Biochemist: The target is a response regulator receiver protein from Cyanobacteriota.

Target sequence: MSRILIAEDEERIAAFIEKGLINNGFQVAIADNGEAALQMLEDDAFDLLLLDMQLPIKSGWIVLEKLQAQKKYIPIIIISAYFDAREVINKLPNQNIIDYVAKPFRFADLLMRIQNSLRLSNSYLAQI

Starting minibinder: MSLEEEEEFLERLIAFIKEKIQMYEDYVKEGGGDELLNYGDSPEERREAEELKERLQPQAERDIAKLKAELAEAEAELAAVRARRAQ

Predicted starting complex, target first:
Amino acid sequence: MSRILIAEDEERIAAFIEKGLINNGFQVAIADNGEAALQMLEDDAFDLLLLDMQLPIKSGWIVLEKLQAQKKYIPIIIISAYFDAREVINKLPNQNIIDYVAKPFRFADLLMRIQNSLRLSNSYLAQI
Amino acid sequence: MSLEEEEEFLERLIAFIKEKIQMYEDYVKEGGGDELLNYGDSPEERREAEELKERLQPQAERDIAKLKAELAEAEAELAAVRARRAQ
Repeated sequence: MSRILIAEDEERIAAFIEKGLINNGFQVAIADNGEAALQMLEDDAFDLLLLDMQLPIKSGWIVLEKLQAQKKYIPIIIISAYFDAREVINKLPNQNIIDYVAKPFRFADLLMRIQNSLRLSNSYLAQI
Repeated sequence: MSLEEEEEFLERLIAFIKEKIQMYEDYVKEGGGDELLNYGDSPEERREAEELKERLQPQAERDIAKLKAELAEAEAELAAVRARRAQ
């Protein structure tokens, strides 16, 4: 059973994602700021991070920088309302960032990308 | 960055922008905001979900317009790079 961390400060969006993922057989945890997300990633094992770039206390960009500095390699799907497409393209492909989802999104689109990301990660791990 | 590298970057950028536009258009067209109404049953939770839905729909529409403008700019830039390479 895959365990997903949602780093999202908007409670209604986080609850929406959480409910949908639980209904699809995932374990879910929520961090409502970047510092909490980093602490939870340090304290527990997750298979995927859903990362909102506009988090309070420590932004999503700071979370990404710290994970890279720590050489922590967890698959990340970025969720963001608006962002510079050129900036995102420059960061993809990245060892951690494997996809993005624009806010707002349909749950079906998010679920498909999560499932694809976890499927690819499992294939890579099986080959090692 | 060489002209070849610049052309490849712009092609990737255009494909990425087109994908984002499609995701937003599907959200608007297929009632993506209605899914928010399913996450809570209390009157307060439903009211908050409705408020979020009402905020997100116009936001998606504005973002589509903005992305279409960015697409047009990237396409013009690509055409200019291709013209320079043909010289």

Structural biologist: All structures and binding effects here are computed, and only experiments could confirm them.

Biochemist: What do L56W and D63N do in the binder's third helix?

Structural biologist: They give a predicted gain and become the reference. Leucine reaches only target P104, while tryptophan also covers I13, K103 and F105. N63 hydrogen-bonds to the backbone of target K103, which aspartate just grazes. Either edit could be responsible.

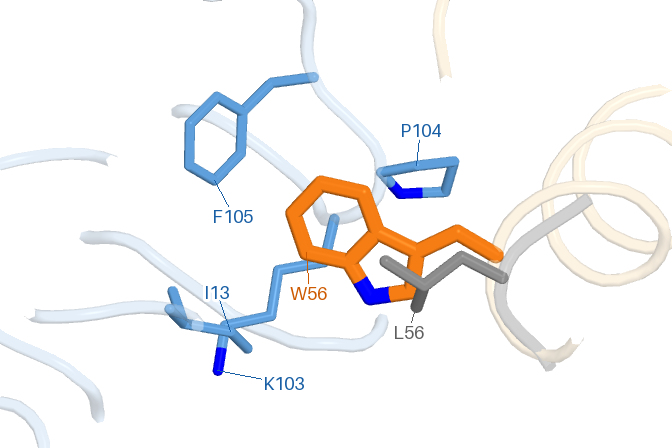
L56W beside target I13, K103, P104 and F105, with old side chains gray, new ones orange and target residues blue. Throughout, dashed lines are the polar contacts of just the one model drawn; some don't hold up in repeat predictions, and the text doesn't count them.

Biochemist: Next, L13W in the first helix, with L67A and E70D in the third?

Structural biologist: These are predicted to improve binding and are carried forward. W13 adds target Y82 and I89 to leucine's contacts with A85 and R86. A67 and D70 both settle against target Y82, and D70 keeps the hydrogen bond to it without glutamate's proximity to the like-charged target D84. Together they may enclose that tyrosine better.

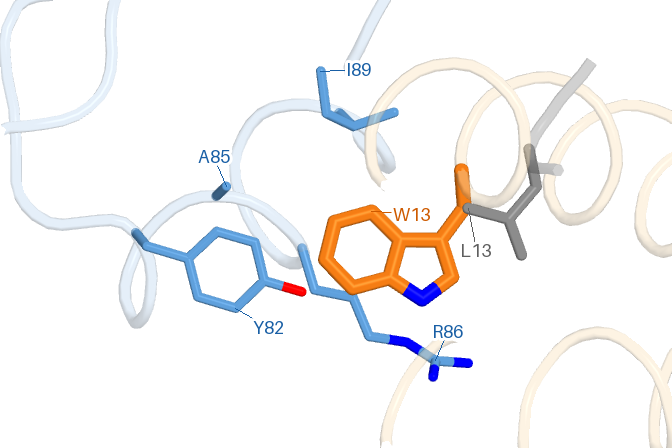
L13W with target Y82, A85, R86 and I89.

Biochemist: And Y27T with E30Y, along the first helix?

Structural biologist: A large predicted loss. Y27 lies across target P104, F105 and R106, whereas threonine scarcely reaches R106. Y30 gives up the salt bridge to that arginine and finds no stable partner, so both edits weaken the hold on one loop.

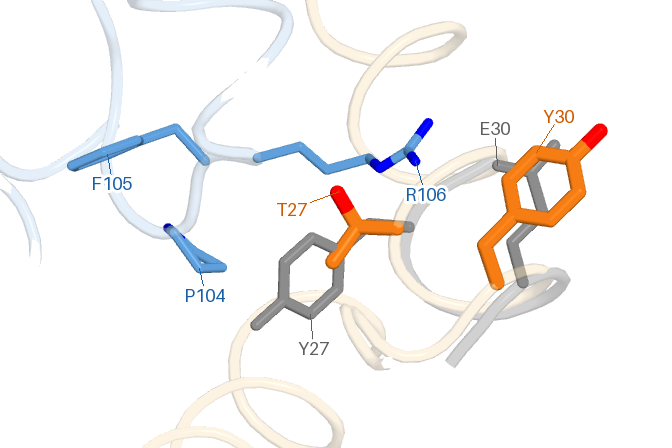
Y27T and E30Y near target P104, F105 and R106.

Biochemist: What about A67F alone?

Structural biologist: It is predicted to impair binding greatly. Alanine fits against target Y82, but phenylalanine makes no lasting contact, and binder W13 and F16 lose that tyrosine too. The ring is probably too bulky here.

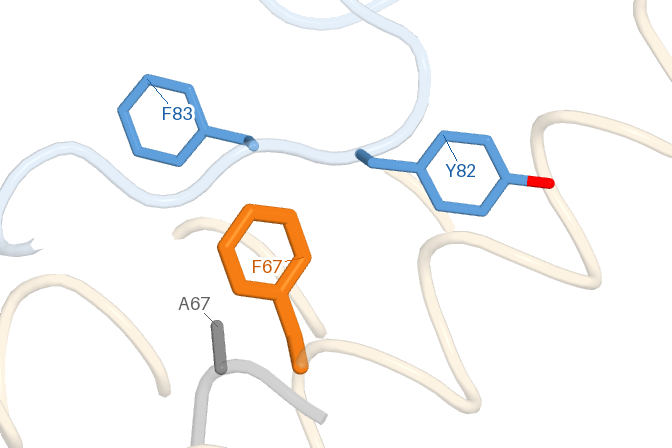
A67F beside target Y82 and F83.

Biochemist: How does a design with W13H, K20F and R55H fare?

Structural biologist: It shows a large predicted loss. H13 keeps only target R86, and H55 loses the salt bridge to target E10. In the first helix, F20 trades a hydrogen bond to the target Y100 backbone for packing against Y82, A85, Y100 and A102, which apparently cannot rescue the combination.

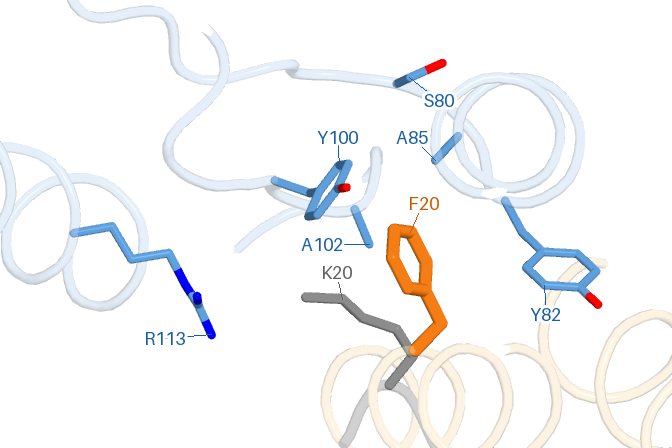
K20F among target S80, Y82, A85, Y100, A102 and R113.

Biochemist: Y24I, in the first helix?

Structural biologist: That is predicted to impair binding. Tyrosine touches target K103 and P104 and hydrogen-bonds to the K103 backbone. The shorter, branched isoleucine holds neither, and binder W13 and F16 lose target Y82.

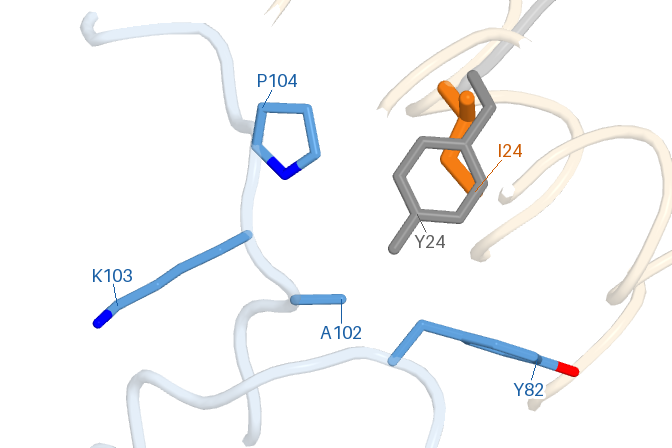
Y24I near target Y82, A102, K103 and P104.

Biochemist: And Y24F at the same position?

Structural biologist: A predicted gain, making this the reference. The hydrogen bond goes with the hydroxyl, but the ring rests against target Y82, A102 and P104. With isoleucine in mind, I infer that aromatic packing matters more here than that bond.

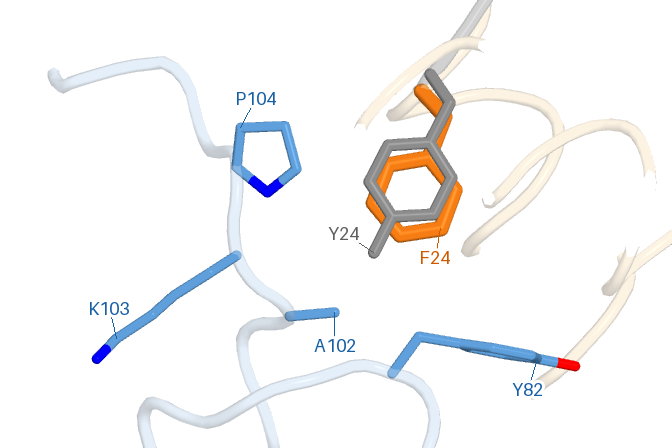
Y24F with target Y82, A102, K103 and P104.

Biochemist: What happens with F24E, plus E35F in the second helix?

Structural biologist: Binding is predicted to be greatly impaired. E24 retains only target P104 and puts a charge where a ring sat. F35 still touches target F16 but loses glutamate's packing and backbone hydrogen bond with target F107. Both changes could contribute.

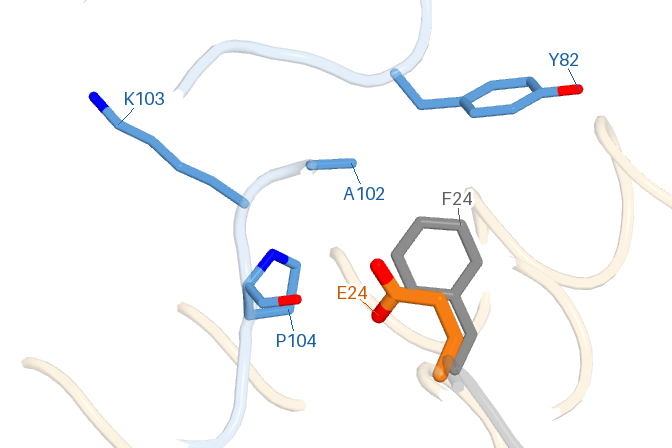
F24E near target Y82, A102, K103 and P104.

Biochemist: Now E8A and K20A in the first helix, with L36F in the second?

Structural biologist: Predicted binding is essentially unchanged, so the reference stays. Position 8 has no lasting target contact either way. A20 loses the bond to target Y100, but escapes the like-charged R113 and touches Y82. F36 loses leucine's contact with target F16. These effects may be small or may cancel.

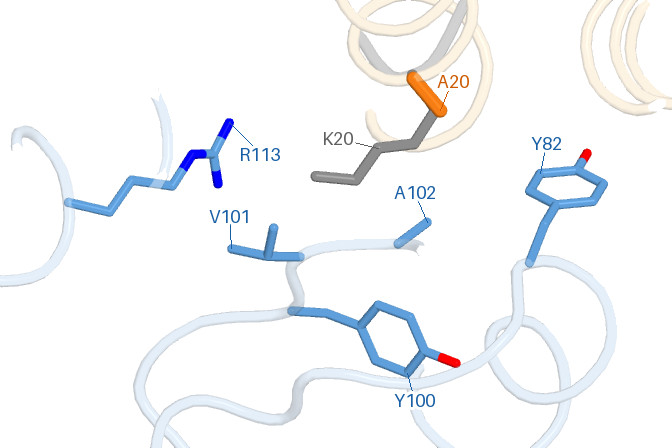
K20A among target Y82, Y100, V101, A102 and R113.

Biochemist: What of W13L, E35D and D70E?

Structural biologist: They bring a predicted loss that the contacts explain poorly, since L13 and D35 keep their predecessors' partners. E70 adds contacts but approaches the negative target D84. Elsewhere, binder R12 loses its hydrogen bond to the target L92 backbone, and binder F16 loses target Y82.

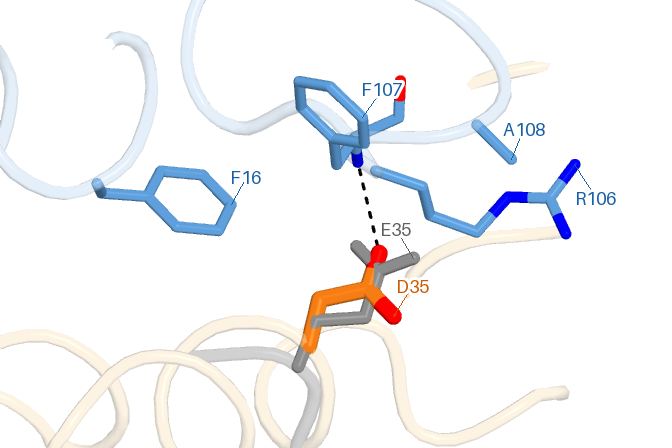
E35D beside target F16, R106, F107 and A108.

Biochemist: And A67P?

Structural biologist: It is predicted to impair binding, though proline touches target Y82 just as alanine does. Proline lacks the backbone amide hydrogen that a helix relies on, so strain in the third helix is a plausible cause.

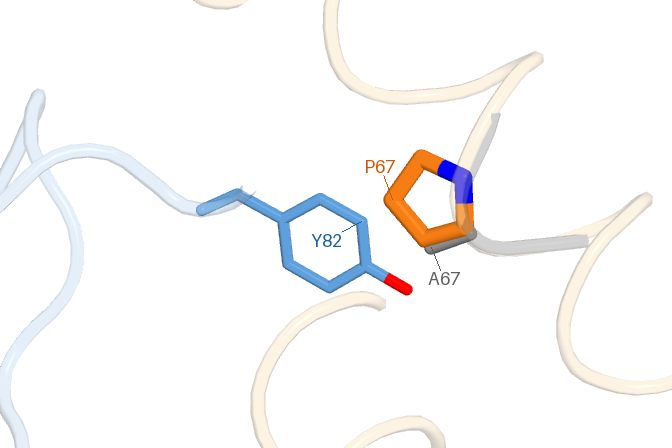
A67P beside target Y82.

Biochemist: How about E35W, with E48R and W56L in the third helix?

Structural biologist: The result is a predicted loss. W35 keeps target F16 but lets go of F107. R48 loses glutamate's contacts with target R12, perhaps through charge repulsion, and L56 retains only target P104. No single edit can be blamed.

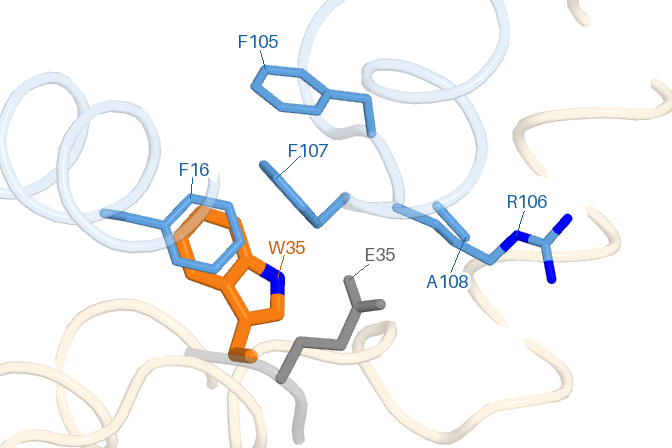
E35W near target F16, F105, R106, F107 and A108.

Biochemist: What do R12Y in the first helix and A60E in the third do?

Structural biologist: They give a large predicted loss, with no reliable bound arrangement, so the new contacts are unknown. In the reference, binder R12 hydrogen-bonds to the target L92 backbone and A60 sits against target P104. Tyrosine may not replace that bond, and glutamate may crowd the proline.

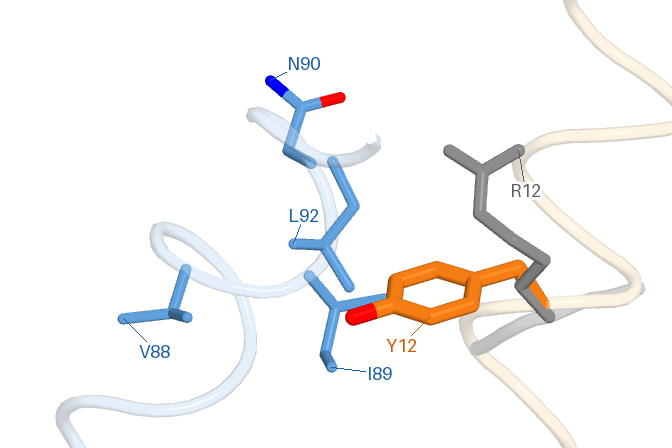
R12Y, laid onto the earlier design's pose, near target V88, I89, N90 and L92.

Biochemist: Then E19R in the first helix, with E48K and D70R?

Structural biologist: This set is predicted to impair binding. R19 turns a salt bridge with target R113 into a meeting of like charges. R70 exchanges the hydrogen bond to target Y82 for contact with F83. K48 does gain a salt bridge to target E11, but seemingly not enough to compensate.

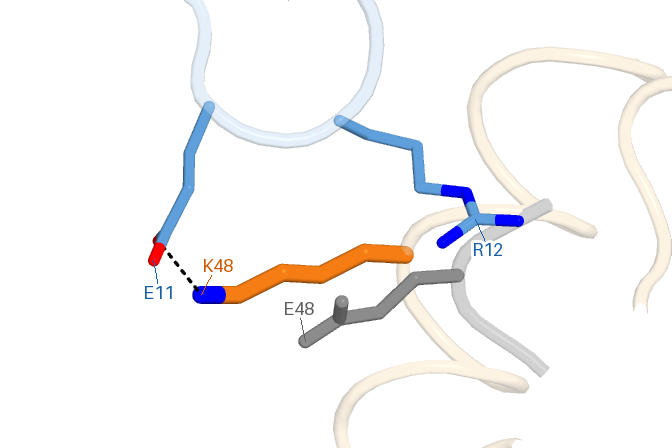
E48K with target E11 and R12.

Biochemist: D26A in the first helix and E51D in the third?

Structural biologist: There is no clear predicted change. Position 26 only brushes target R106 with either residue. The shorter D51 loses the salt bridge to target R12 at little apparent cost.

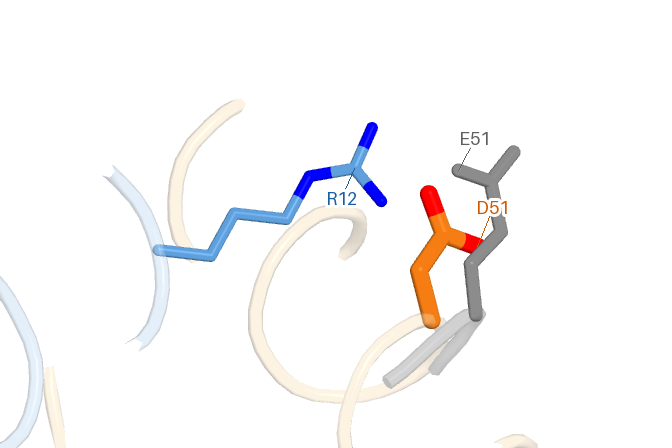
E51D near target R12.

Biochemist: What about E35F, W56L and N63A together?

Structural biologist: A large loss is predicted. F35 drops target F107, L56 drops target I13, K103 and F105, and A63 cannot hydrogen-bond to the K103 backbone. All three loosen the grip on the same target stretch, which probably explains the size.

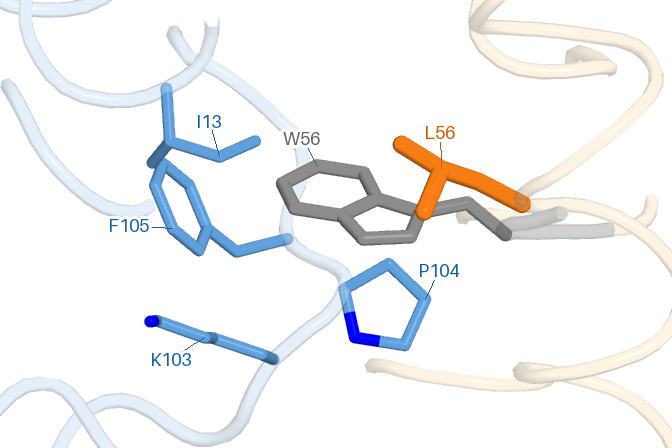
W56L with target I13, K103, P104 and F105.

Biochemist: And E51D by itself?

Structural biologist: Predicted binding stays about level. The salt bridge to target R12 again disappears, now with no other edit to offset it, which suggests it contributes little.

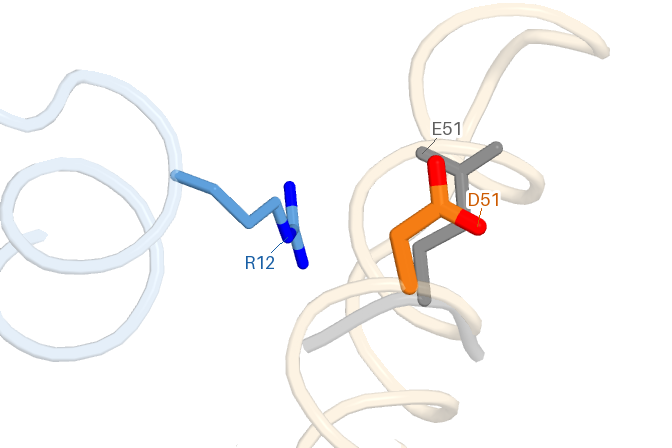
E51D beside target R12.

Biochemist: How does D70Y do?

Structural biologist: It gives a predicted loss. Like arginine, tyrosine touches target F83 instead of hydrogen-bonding to Y82. Binder K66 also loses target Y82, and binder R12 its bond to target L92. A short side chain seems to fit better here.

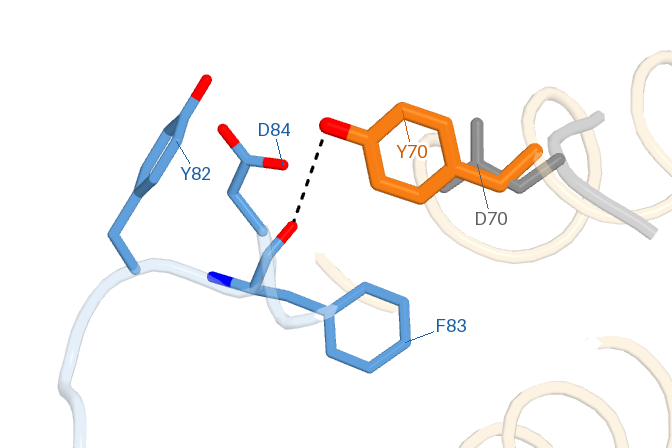
D70Y near target Y82, F83 and D84.

Biochemist: And K20N with M23Y, in the first helix?

Structural biologist: They make little predicted difference and are not kept. N20 loses the bond to target Y100 and the repulsion from R113. Methionine touches target D109 and R113, while Y23 touches F105 and hydrogen-bonds to D109 and the R106 backbone. Extra bonds need not add up to a gain.

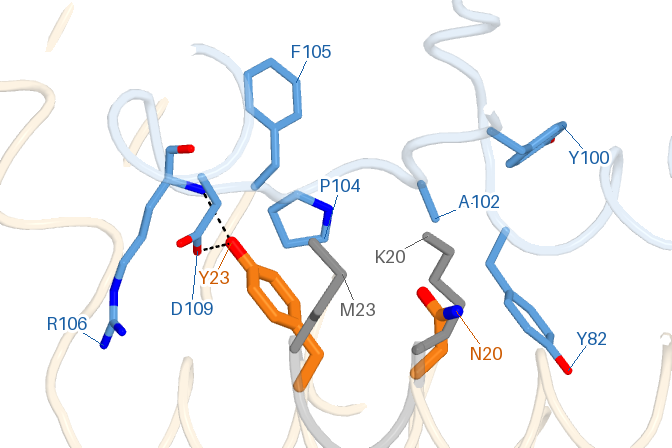
M23Y and K20N among target Y82, Y100, A102, P104, F105, R106 and D109.

Biochemist: Which design is best overall?

Structural biologist: The one carrying L13W, Y24F, L56W, D63N, L67A and E70D. It shows a large predicted gain over the start, with a confidently modelled interface.

Final sequence: MSLEEEEEFLERWIAFIKEKIQMFEDYVKEGGGDELLNYGDSPEERREAEELKERWQPQAERNIAKAKADLAEAEAELAAVRARRAQ

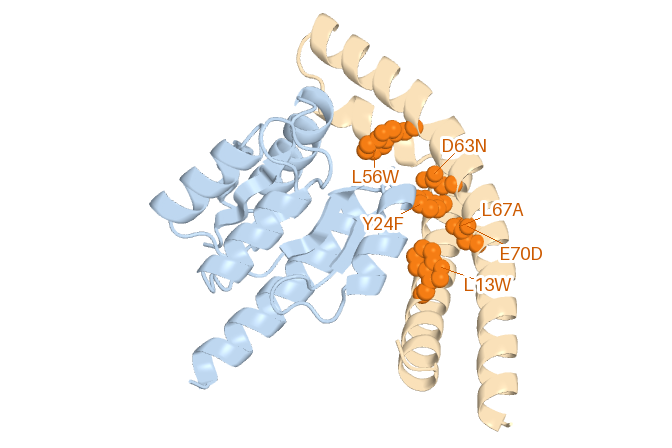
The final complex, with the target pale blue, the binder pale orange and side chains that differ from the start as orange spheres.

Biochemist: So what does this target want from a binder?

Structural biologist: The predictions favor aromatic binder residues F24, Y27 and W56 around target P104, and W13 and F16 against the target helix bearing A85 and I89. Beside target Y82 they favor a small A67 and a short, hydrogen-bonding D70. Binder R12, E35 and N63 bond to the target backbone, while E19 and E30 pair with target arginines. The evidence is firmest at 24, 67 and 70, where single edits isolate the effect.

They disfavor phenylalanine or proline at 67, bulky residues at 70 and losing the ring at 24. Combined edits also caution against aromatics at 35 and positive charges facing target arginines. Binder positions 8, 26 and 51 appear tolerant of the changes tried.